# Nanobody design against a zinc-binding dehydrogenase

The target is a zinc-binding dehydrogenase from Actinomycetes: GQRVLIHAGTGGVGMAAVQLARHLGLEVFATASKGKWDTLRAMGFDDDHISDSRSLEFEDKFRAATGGRGFDVVLDSLAGEFVDASLRLVAPGGVFLEMGKTDIRDPGVIAQQYPGVRYRAFDLFEGCSGHGDCGG

The starting nanobody, numbered sequentially along its chain: QVQLQESGGGLVQSGGSLRLSCAASRNIPRLFAMGWYRQAPGNQRELVASILLVEFSRYVDSVKGRFTISRDIAENTVYLQMNSLNPEDTAVYYCKGFRLTDSDYYEYWGKGTQVTVSS

Backbone model:
Amino acid sequence: GQRVLIHAGTGGVGMAAVQLARHLGLEVFATASKGKWDTLRAMGFDDDHISDSRSLEFEDKFRAATGGRGFDVVLDSLAGEFVDASLRLVAPGGVFLEMGKTDIRDPGVIAQQYPGVRYRAFDLFEGCSGHGDCGG
Amino acid sequence: QVQLQESGGGLVQSGGSLRLSCAASRNIPRLFAMGWYRQAPGNQRELVASILLVEFSRYVDSVKGRFTISRDIAENTVYLQMNSLNPEDTAVYYCKGFRLTDSDYYEYWGKGTQVTVSS
């Protein structure tokens, strides 16, 4: 099946994204701080699908757990070297969805550095001005 | 209060093609994902195809290679191109949209459009 990586899977956006991804039939991997891993386990994650959001260990762990193939979709909200580590985990032809606002990269530069990765920034609240159902 | 509206259904002979469209009303925010579901008489509603944004699509095995989902985000519209139709594809087809927020996701359904494939 197809795989998605969701950073900060115990945050509000992360938990919603996990539920949606599972509804759509995707195999879900998540990161969270270690103090929140029991929350991920309660959501049905086994240890092979969990890694620390405060460490770069997820790159090697998830590369191994996916047999080297990586992810068809990555939902990112991290910054700095965590973005680069996550981009290296995107499978050829896969999509990197940047939902954070602090480290939005240039799509042209990303296309050169990570061939075959489709980089997209997405604002959950874009177009919500004047609508009644935007996150409450 | 229909928030999604399907069109393009109808009667077609086996081997034929149809293109379904589903438009969201202007008051629905940009949807993170959209999908097509179908329900044949006596069966449960089943997912047929889904698409995240405009880039990442998934299909149930029975329609792979025959159906193509696509999306126009600016018009908040999703399409299903259905080729090589056979009688087993006969069903009511429903459009579904998913809005992702910082606390939950929300679902929006269409009313459905009938597709009938004659032998």

All structures and outcomes here are computer predictions, not measurements.

## The loops and their target partners

The binder's Arg58 (CDR2) hydrogen-bonds to target Gln2 and the backbone of Leu24 and Gly25, while its Asp102 (CDR3) meets Val13 and Phe125. What do R58W and D102I do together?

The candidate ranks lower than the start, which remains the working design. Ile102 adds contact with target Leu124, but Trp58 holds only Leu24. Losing arginine's hydrogen-bond network may outweigh the added packing.

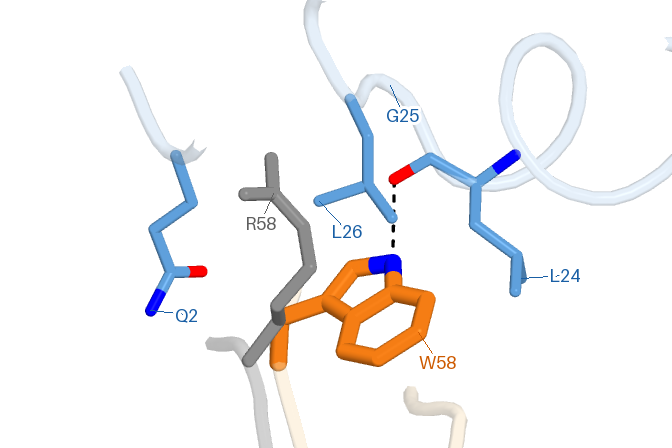
R58W beside target Gln2, Leu24, Gly25 and Leu26, with the old side chain gray, the new orange and the target blue. Each close-up shows one of several predicted models, with close polar atoms joined by dashes; the discussion ignores those that don't recur across predictions.

In CDR3, Leu100 rests against target Ala16, Ala17 and Leu124. How does L100M compare?

It is predicted to bind more weakly, so leucine stays. Methionine reaches the same residues, while binder Arg58 loses its bond to Gly25. Branched leucine may fit this hydrophobic patch better than a more flexible chain.

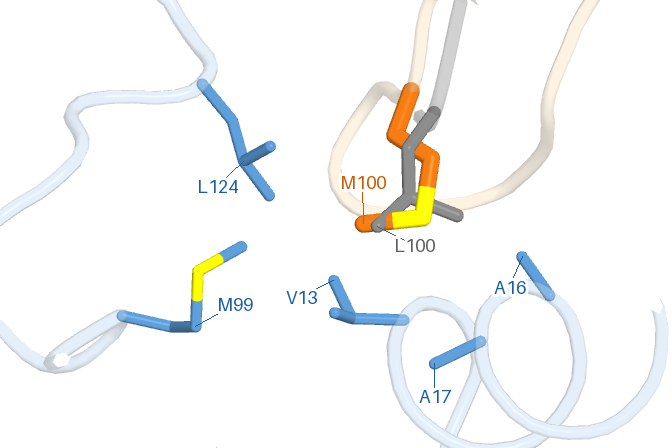
L100M among target Ala16, Ala17 and Leu124.

Arg30 in CDR1 lies against target Phe122 and forms a salt bridge with Glu126; Ser103 in CDR3 grazes Gly12 and Ala16. What follows from R30M with S103Q?

The ranking is essentially unchanged, and neither is kept. Met30 contacts target Gly127 instead, and Gln103 remains peripheral. The salt bridge appears dispensable, unless the replacements offset each other.

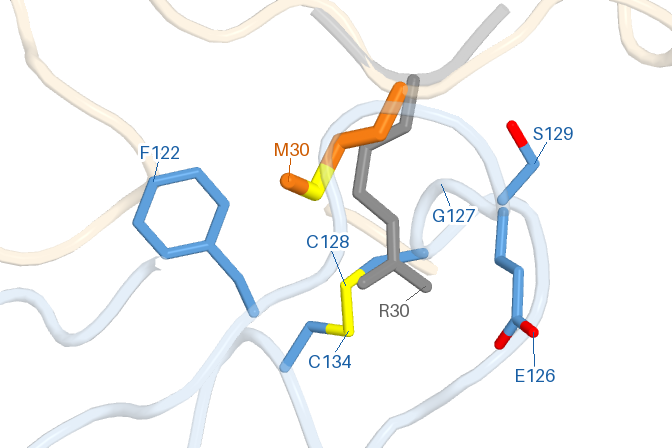
R30M near target Phe122, Glu126 and Gly127.

Glu55 in CDR2 touches target Val95 and pairs with Arg118 and Arg120. What happens when E55D accompanies D102P, at the binder position facing Val13 and Phe125?

The calculation favors this candidate, which becomes the working design. Asp55 retains the Arg120 salt bridge and backbone bond to Arg118. Pro102 keeps the backbone bond to Val13 and adds Leu124 and Cys134. Its nonpolar ring may suit this surface and stiffen the loop, though either replacement could be responsible.

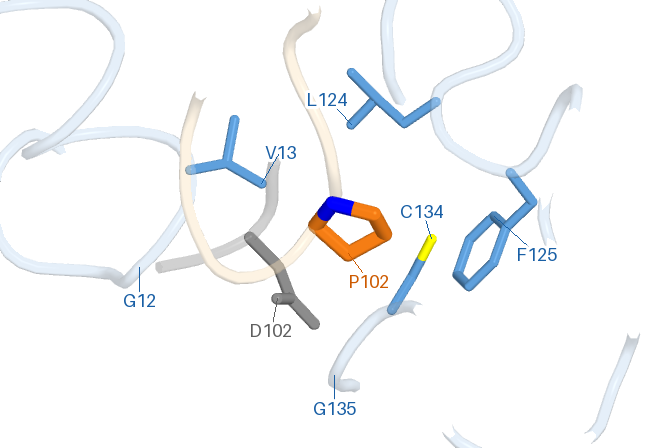
D102P beside target Val13, Leu124, Phe125 and Cys134.

In CDR3, Ser103 now skims the target around Gly12 and Cys134, and Tyr105 lies on Ala16 and Gln19. How do S103D and Y105N fare?

They are predicted to impair binding severely and are dropped. No reliable pose emerges. Removing an aromatic ring from the target helix could be costly, as could adding charge beside binder Asp104.

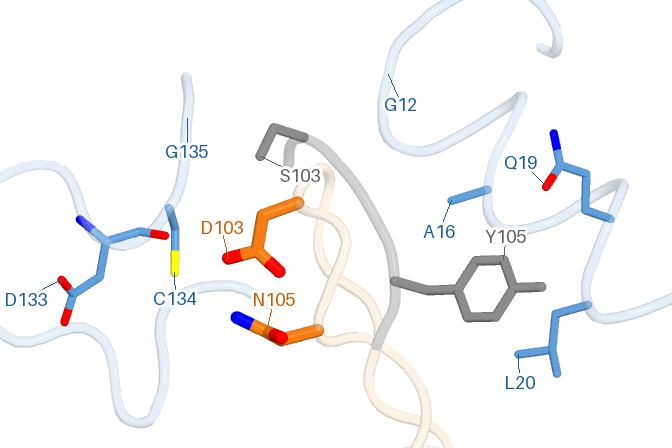
Y105N and S103D overlaid on the working design's pose, near target Ala16, Gln19 and Cys134.

The binder's Pro102 contacts target Val13, Leu124, Phe125 and Cys134, whereas Asp104 only brushes Gly12 and Ala16. What is the effect of P102M with D104L?

The candidate ranks about level, leaving the working design unchanged. Met102 preserves the backbone bond and packs against Val13 and Phe125; Leu104 hardly engages the target. Methionine seems an adequate nonpolar substitute in this pairing.

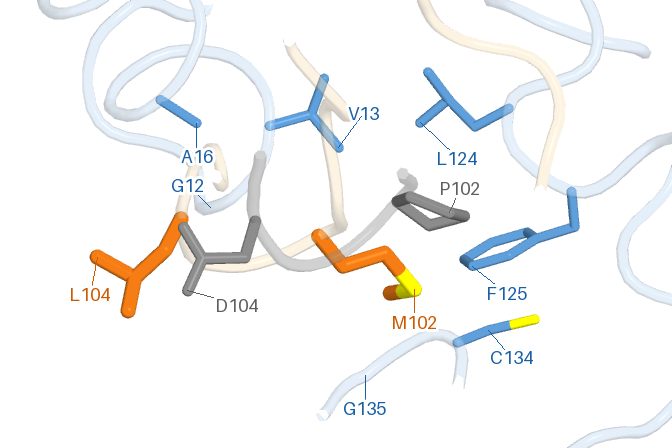
P102M and D104L near target Val13, Ala16 and Phe125.

## CDR1 and the surface around target Phe122

Ala33 in CDR1 lightly touches target Leu24, and Leu53 in CDR2 sits against Leu97 and Phe122. What comes of A33S with L53G?

The pair is predicted to bind more tightly and is carried forward. Both new residues make little contact, but the pose shifts. Binder Phe32 gains target Met99 and Leu124, and Arg30 bonds to the Asp123 backbone, although binder Tyr37 and Arg58 lose their bonds to His23 and Gln2. Removing leucine's bulk may let CDR1 settle closer, but serine's contribution cannot be separated.

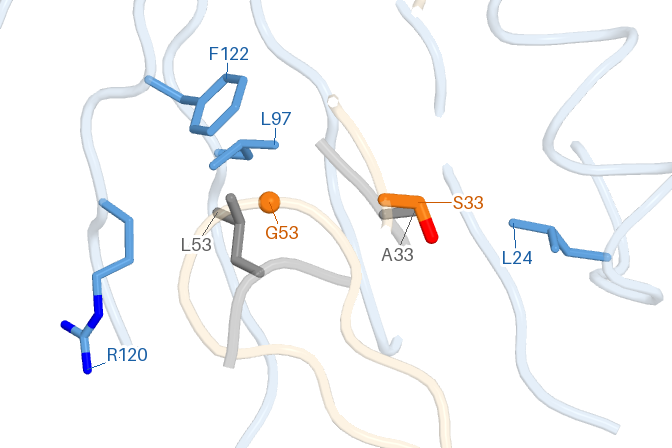
L53G and A33S with target Leu24, Leu97 and Phe122.

Phe32 in CDR1 now nestles among target Leu20, Leu75, Leu97, Met99, Phe122 and Leu124, while binder Pro102 covers Val13 and Phe125. What do F32R and P102K produce?

The candidate is strongly disfavored by the calculation and set aside. It yields no trustworthy pose. Both replacements bring charge to hydrophobic surfaces, where shedding water is probably too expensive.

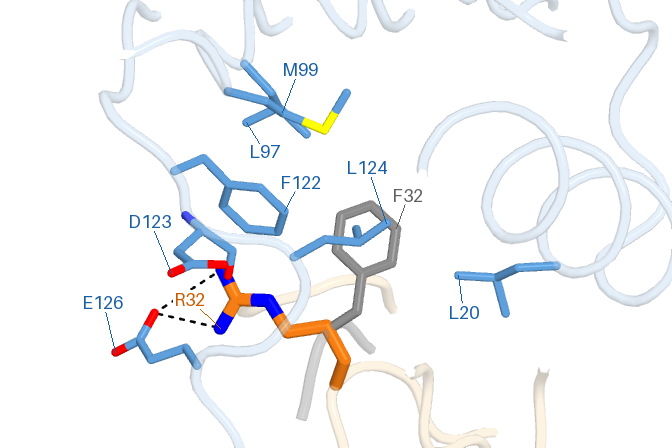
F32R among target Leu20, Leu97, Met99, Phe122 and Leu124.

Arg26 in CDR1 makes a backbone hydrogen bond to target His131. Does R26F change the picture?

Predicted binding hardly moves, and arginine stays. Phe26 finds no lasting partner, while binder Arg58 regains its bond to Gln2. Position 26 seems to contribute little.

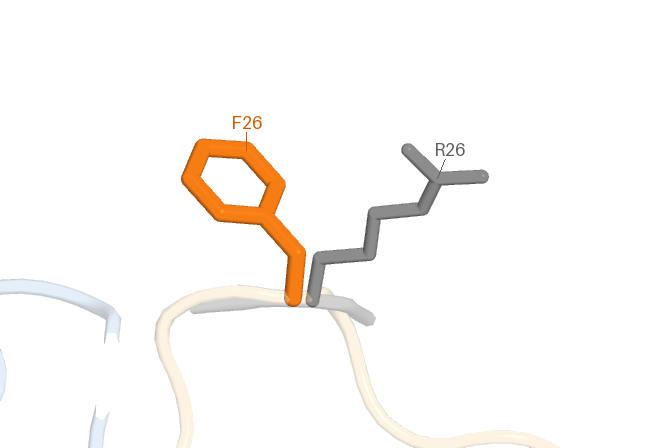
R26F, with no target residue close enough to draw.

The binder's Arg30 touches target Phe122, bonds to the Asp123 backbone and pairs with Glu126. What about R30E?

This candidate ranks far lower and is discarded. The model cannot place it with confidence. Since neutral methionine was tolerated in an earlier pairing, repulsion from target Glu126 and Asp123 is a likelier cause than the missing salt bridge alone.

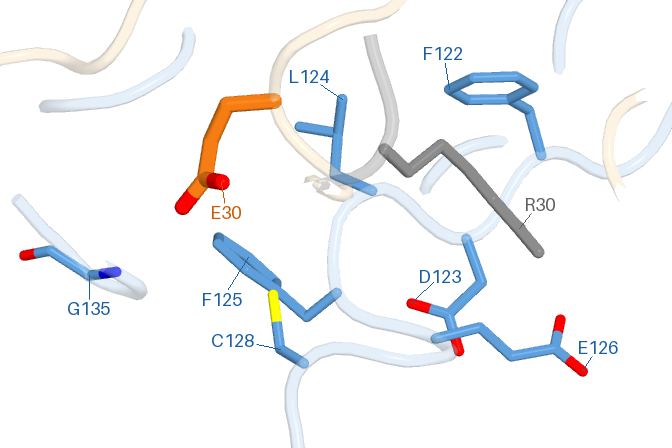
R30E overlaid on the working design's pose, near target Phe122, Asp123 and Glu126.

## CDR3 near target Val13, and CDR2 near Arg120

The binder's Asp104 makes only glancing contact with target Ala16 and Gln19. What does D104G do?

It is predicted to improve binding and joins the working design. Gly104 scarcely meets Ala16, but binder Pro102 now packs against Gly12. Glycine's backbone freedom may help the loop seat itself, which would fit leucine bringing no evident benefit earlier.

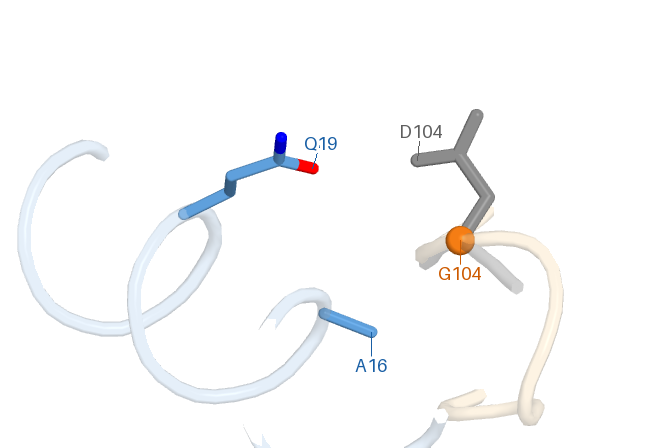
D104G beside target Ala16 and Gln19.

The binder's Pro102 now spans target Gly12, Val13 and Phe125. How does P102S fare?

The calculation disfavors it, so proline remains. Ser102 retains only Gly12, probably because it is too small and polar to cover the hydrophobic pair.

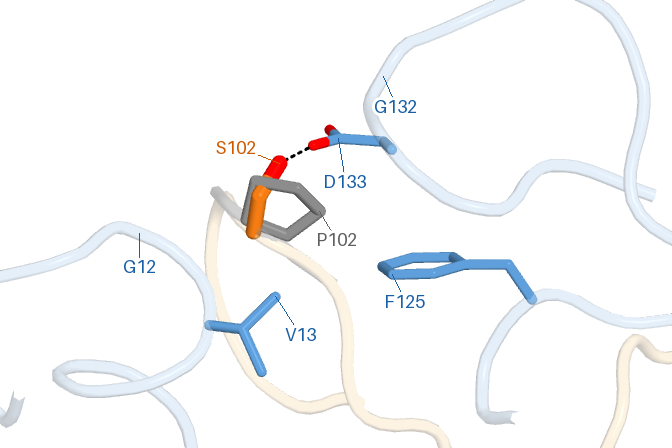
P102S near target Gly12, Val13 and Phe125.

The binder's Asp55 currently forms salt bridges with target Arg118 and Arg120. What if D55E is combined with P102S, at the Gly12, Val13 and Phe125 patch?

Predicted binding is much weaker, and neither is adopted. Ser102 again touches only Gly12, while Glu55 keeps both salt bridges and adds Val95. The drop exceeds that of P102S alone, suggesting that the shorter aspartate is preferable, though the contacts do not show why.

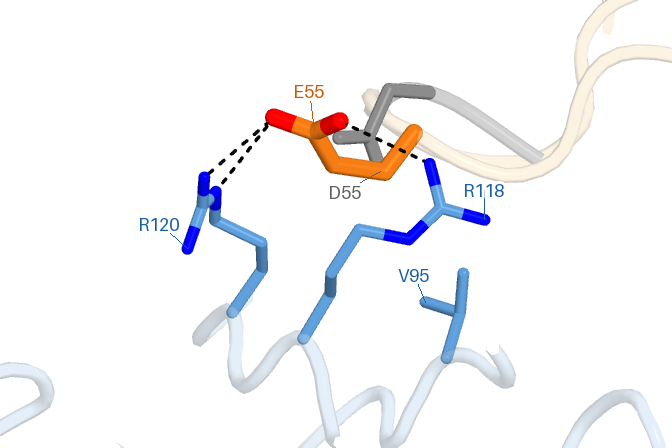
D55E beside target Val95, Arg118 and Arg120.

Thr101 in CDR3 just reaches target Gly12, Val13 and Ala16, beside Pro102 on Gly12, Val13 and Phe125. What results from T101N with P102F?

The pair ranks lower and is not retained. Asn101 stays marginal, Phe102 keeps Val13 and Phe125 but loses Gly12, and binder Arg99 loses its bond to the Asp133 backbone. The larger ring may displace the loop, though asparagine could also contribute.

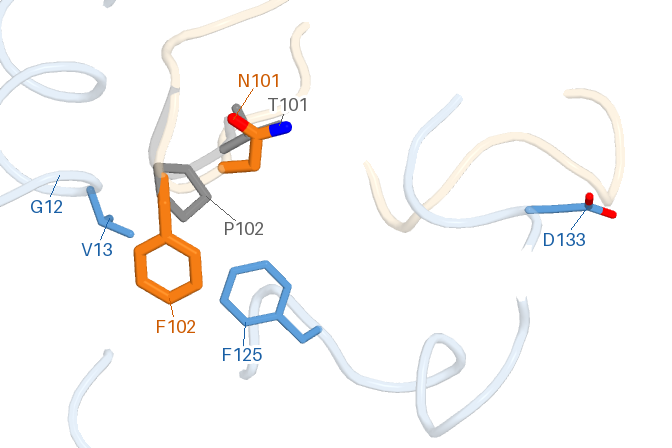
P102F and T101N near target Gly12, Val13, Phe125 and Asp133.

Given binder Thr101's light contact with target Gly12, Val13 and Ala16, how does T101K alone compare?

It is predicted to impair binding, so threonine stays. Lys101 only skims Val13, Ala16 and Gly135. Elsewhere, binder Val54 gains Phe122 and Tyr105 bonds to His23, so the contacts leave the decline unexplained.

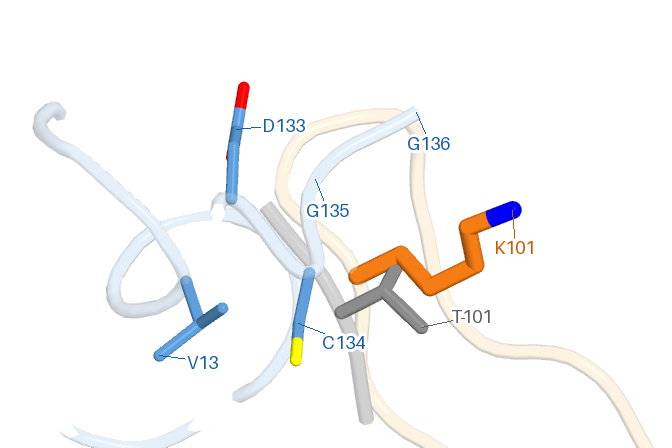
T101K near target Val13, Asp133 and Gly135.

## What this target wants from a binder

The best design carries A33S, L53G, E55D, D102P and D104G. It ranks far above the start, with a confidently predicted interface: QVQLQESGGGLVQSGGSLRLSCAASRNIPRLFSMGWYRQAPGNQRELVASILGVDFSRYVDSVKGRFTISRDIAENTVYLQMNSLNPEDTAVYYCKGFRLTPSGYYEYWGKGTQVTVSS

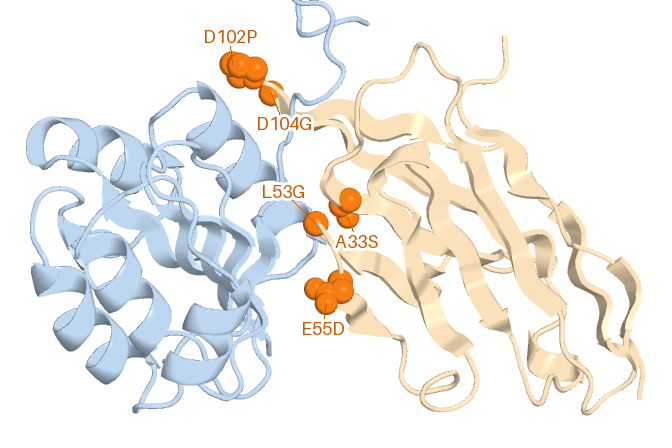
The final complex, with the target pale blue, the binder pale orange and changed side chains as orange spheres.

The predictions favor a hydrophobic center: binder Phe32 in the patch around target Leu97 and Phe122, Leu100 against Ala16, Ala17 and Leu124, and Pro102 over Gly12, Val13 and Phe125. Binder Tyr105 and Phe98 cover the helix at Leu20 and His23, and Phe56 lies on Val73 and Val95, though neither of these last two phenylalanines was varied.

Around that center, they favor a short acid at binder position 55 facing target Arg118 and Arg120, arginine at 58 near the Leu24 backbone, and arginine at 30 beside Asp123 and Glu126. Glycine suits position 104, as does glycine at 53 paired with Ser33, apparently by helping other residues fit.

They disfavor an acid at binder position 30, methionine at 100, lysine at 101 and serine at 102. Positive charges at 32 and 102 together, or Asp103 combined with Asn105, are also best avoided.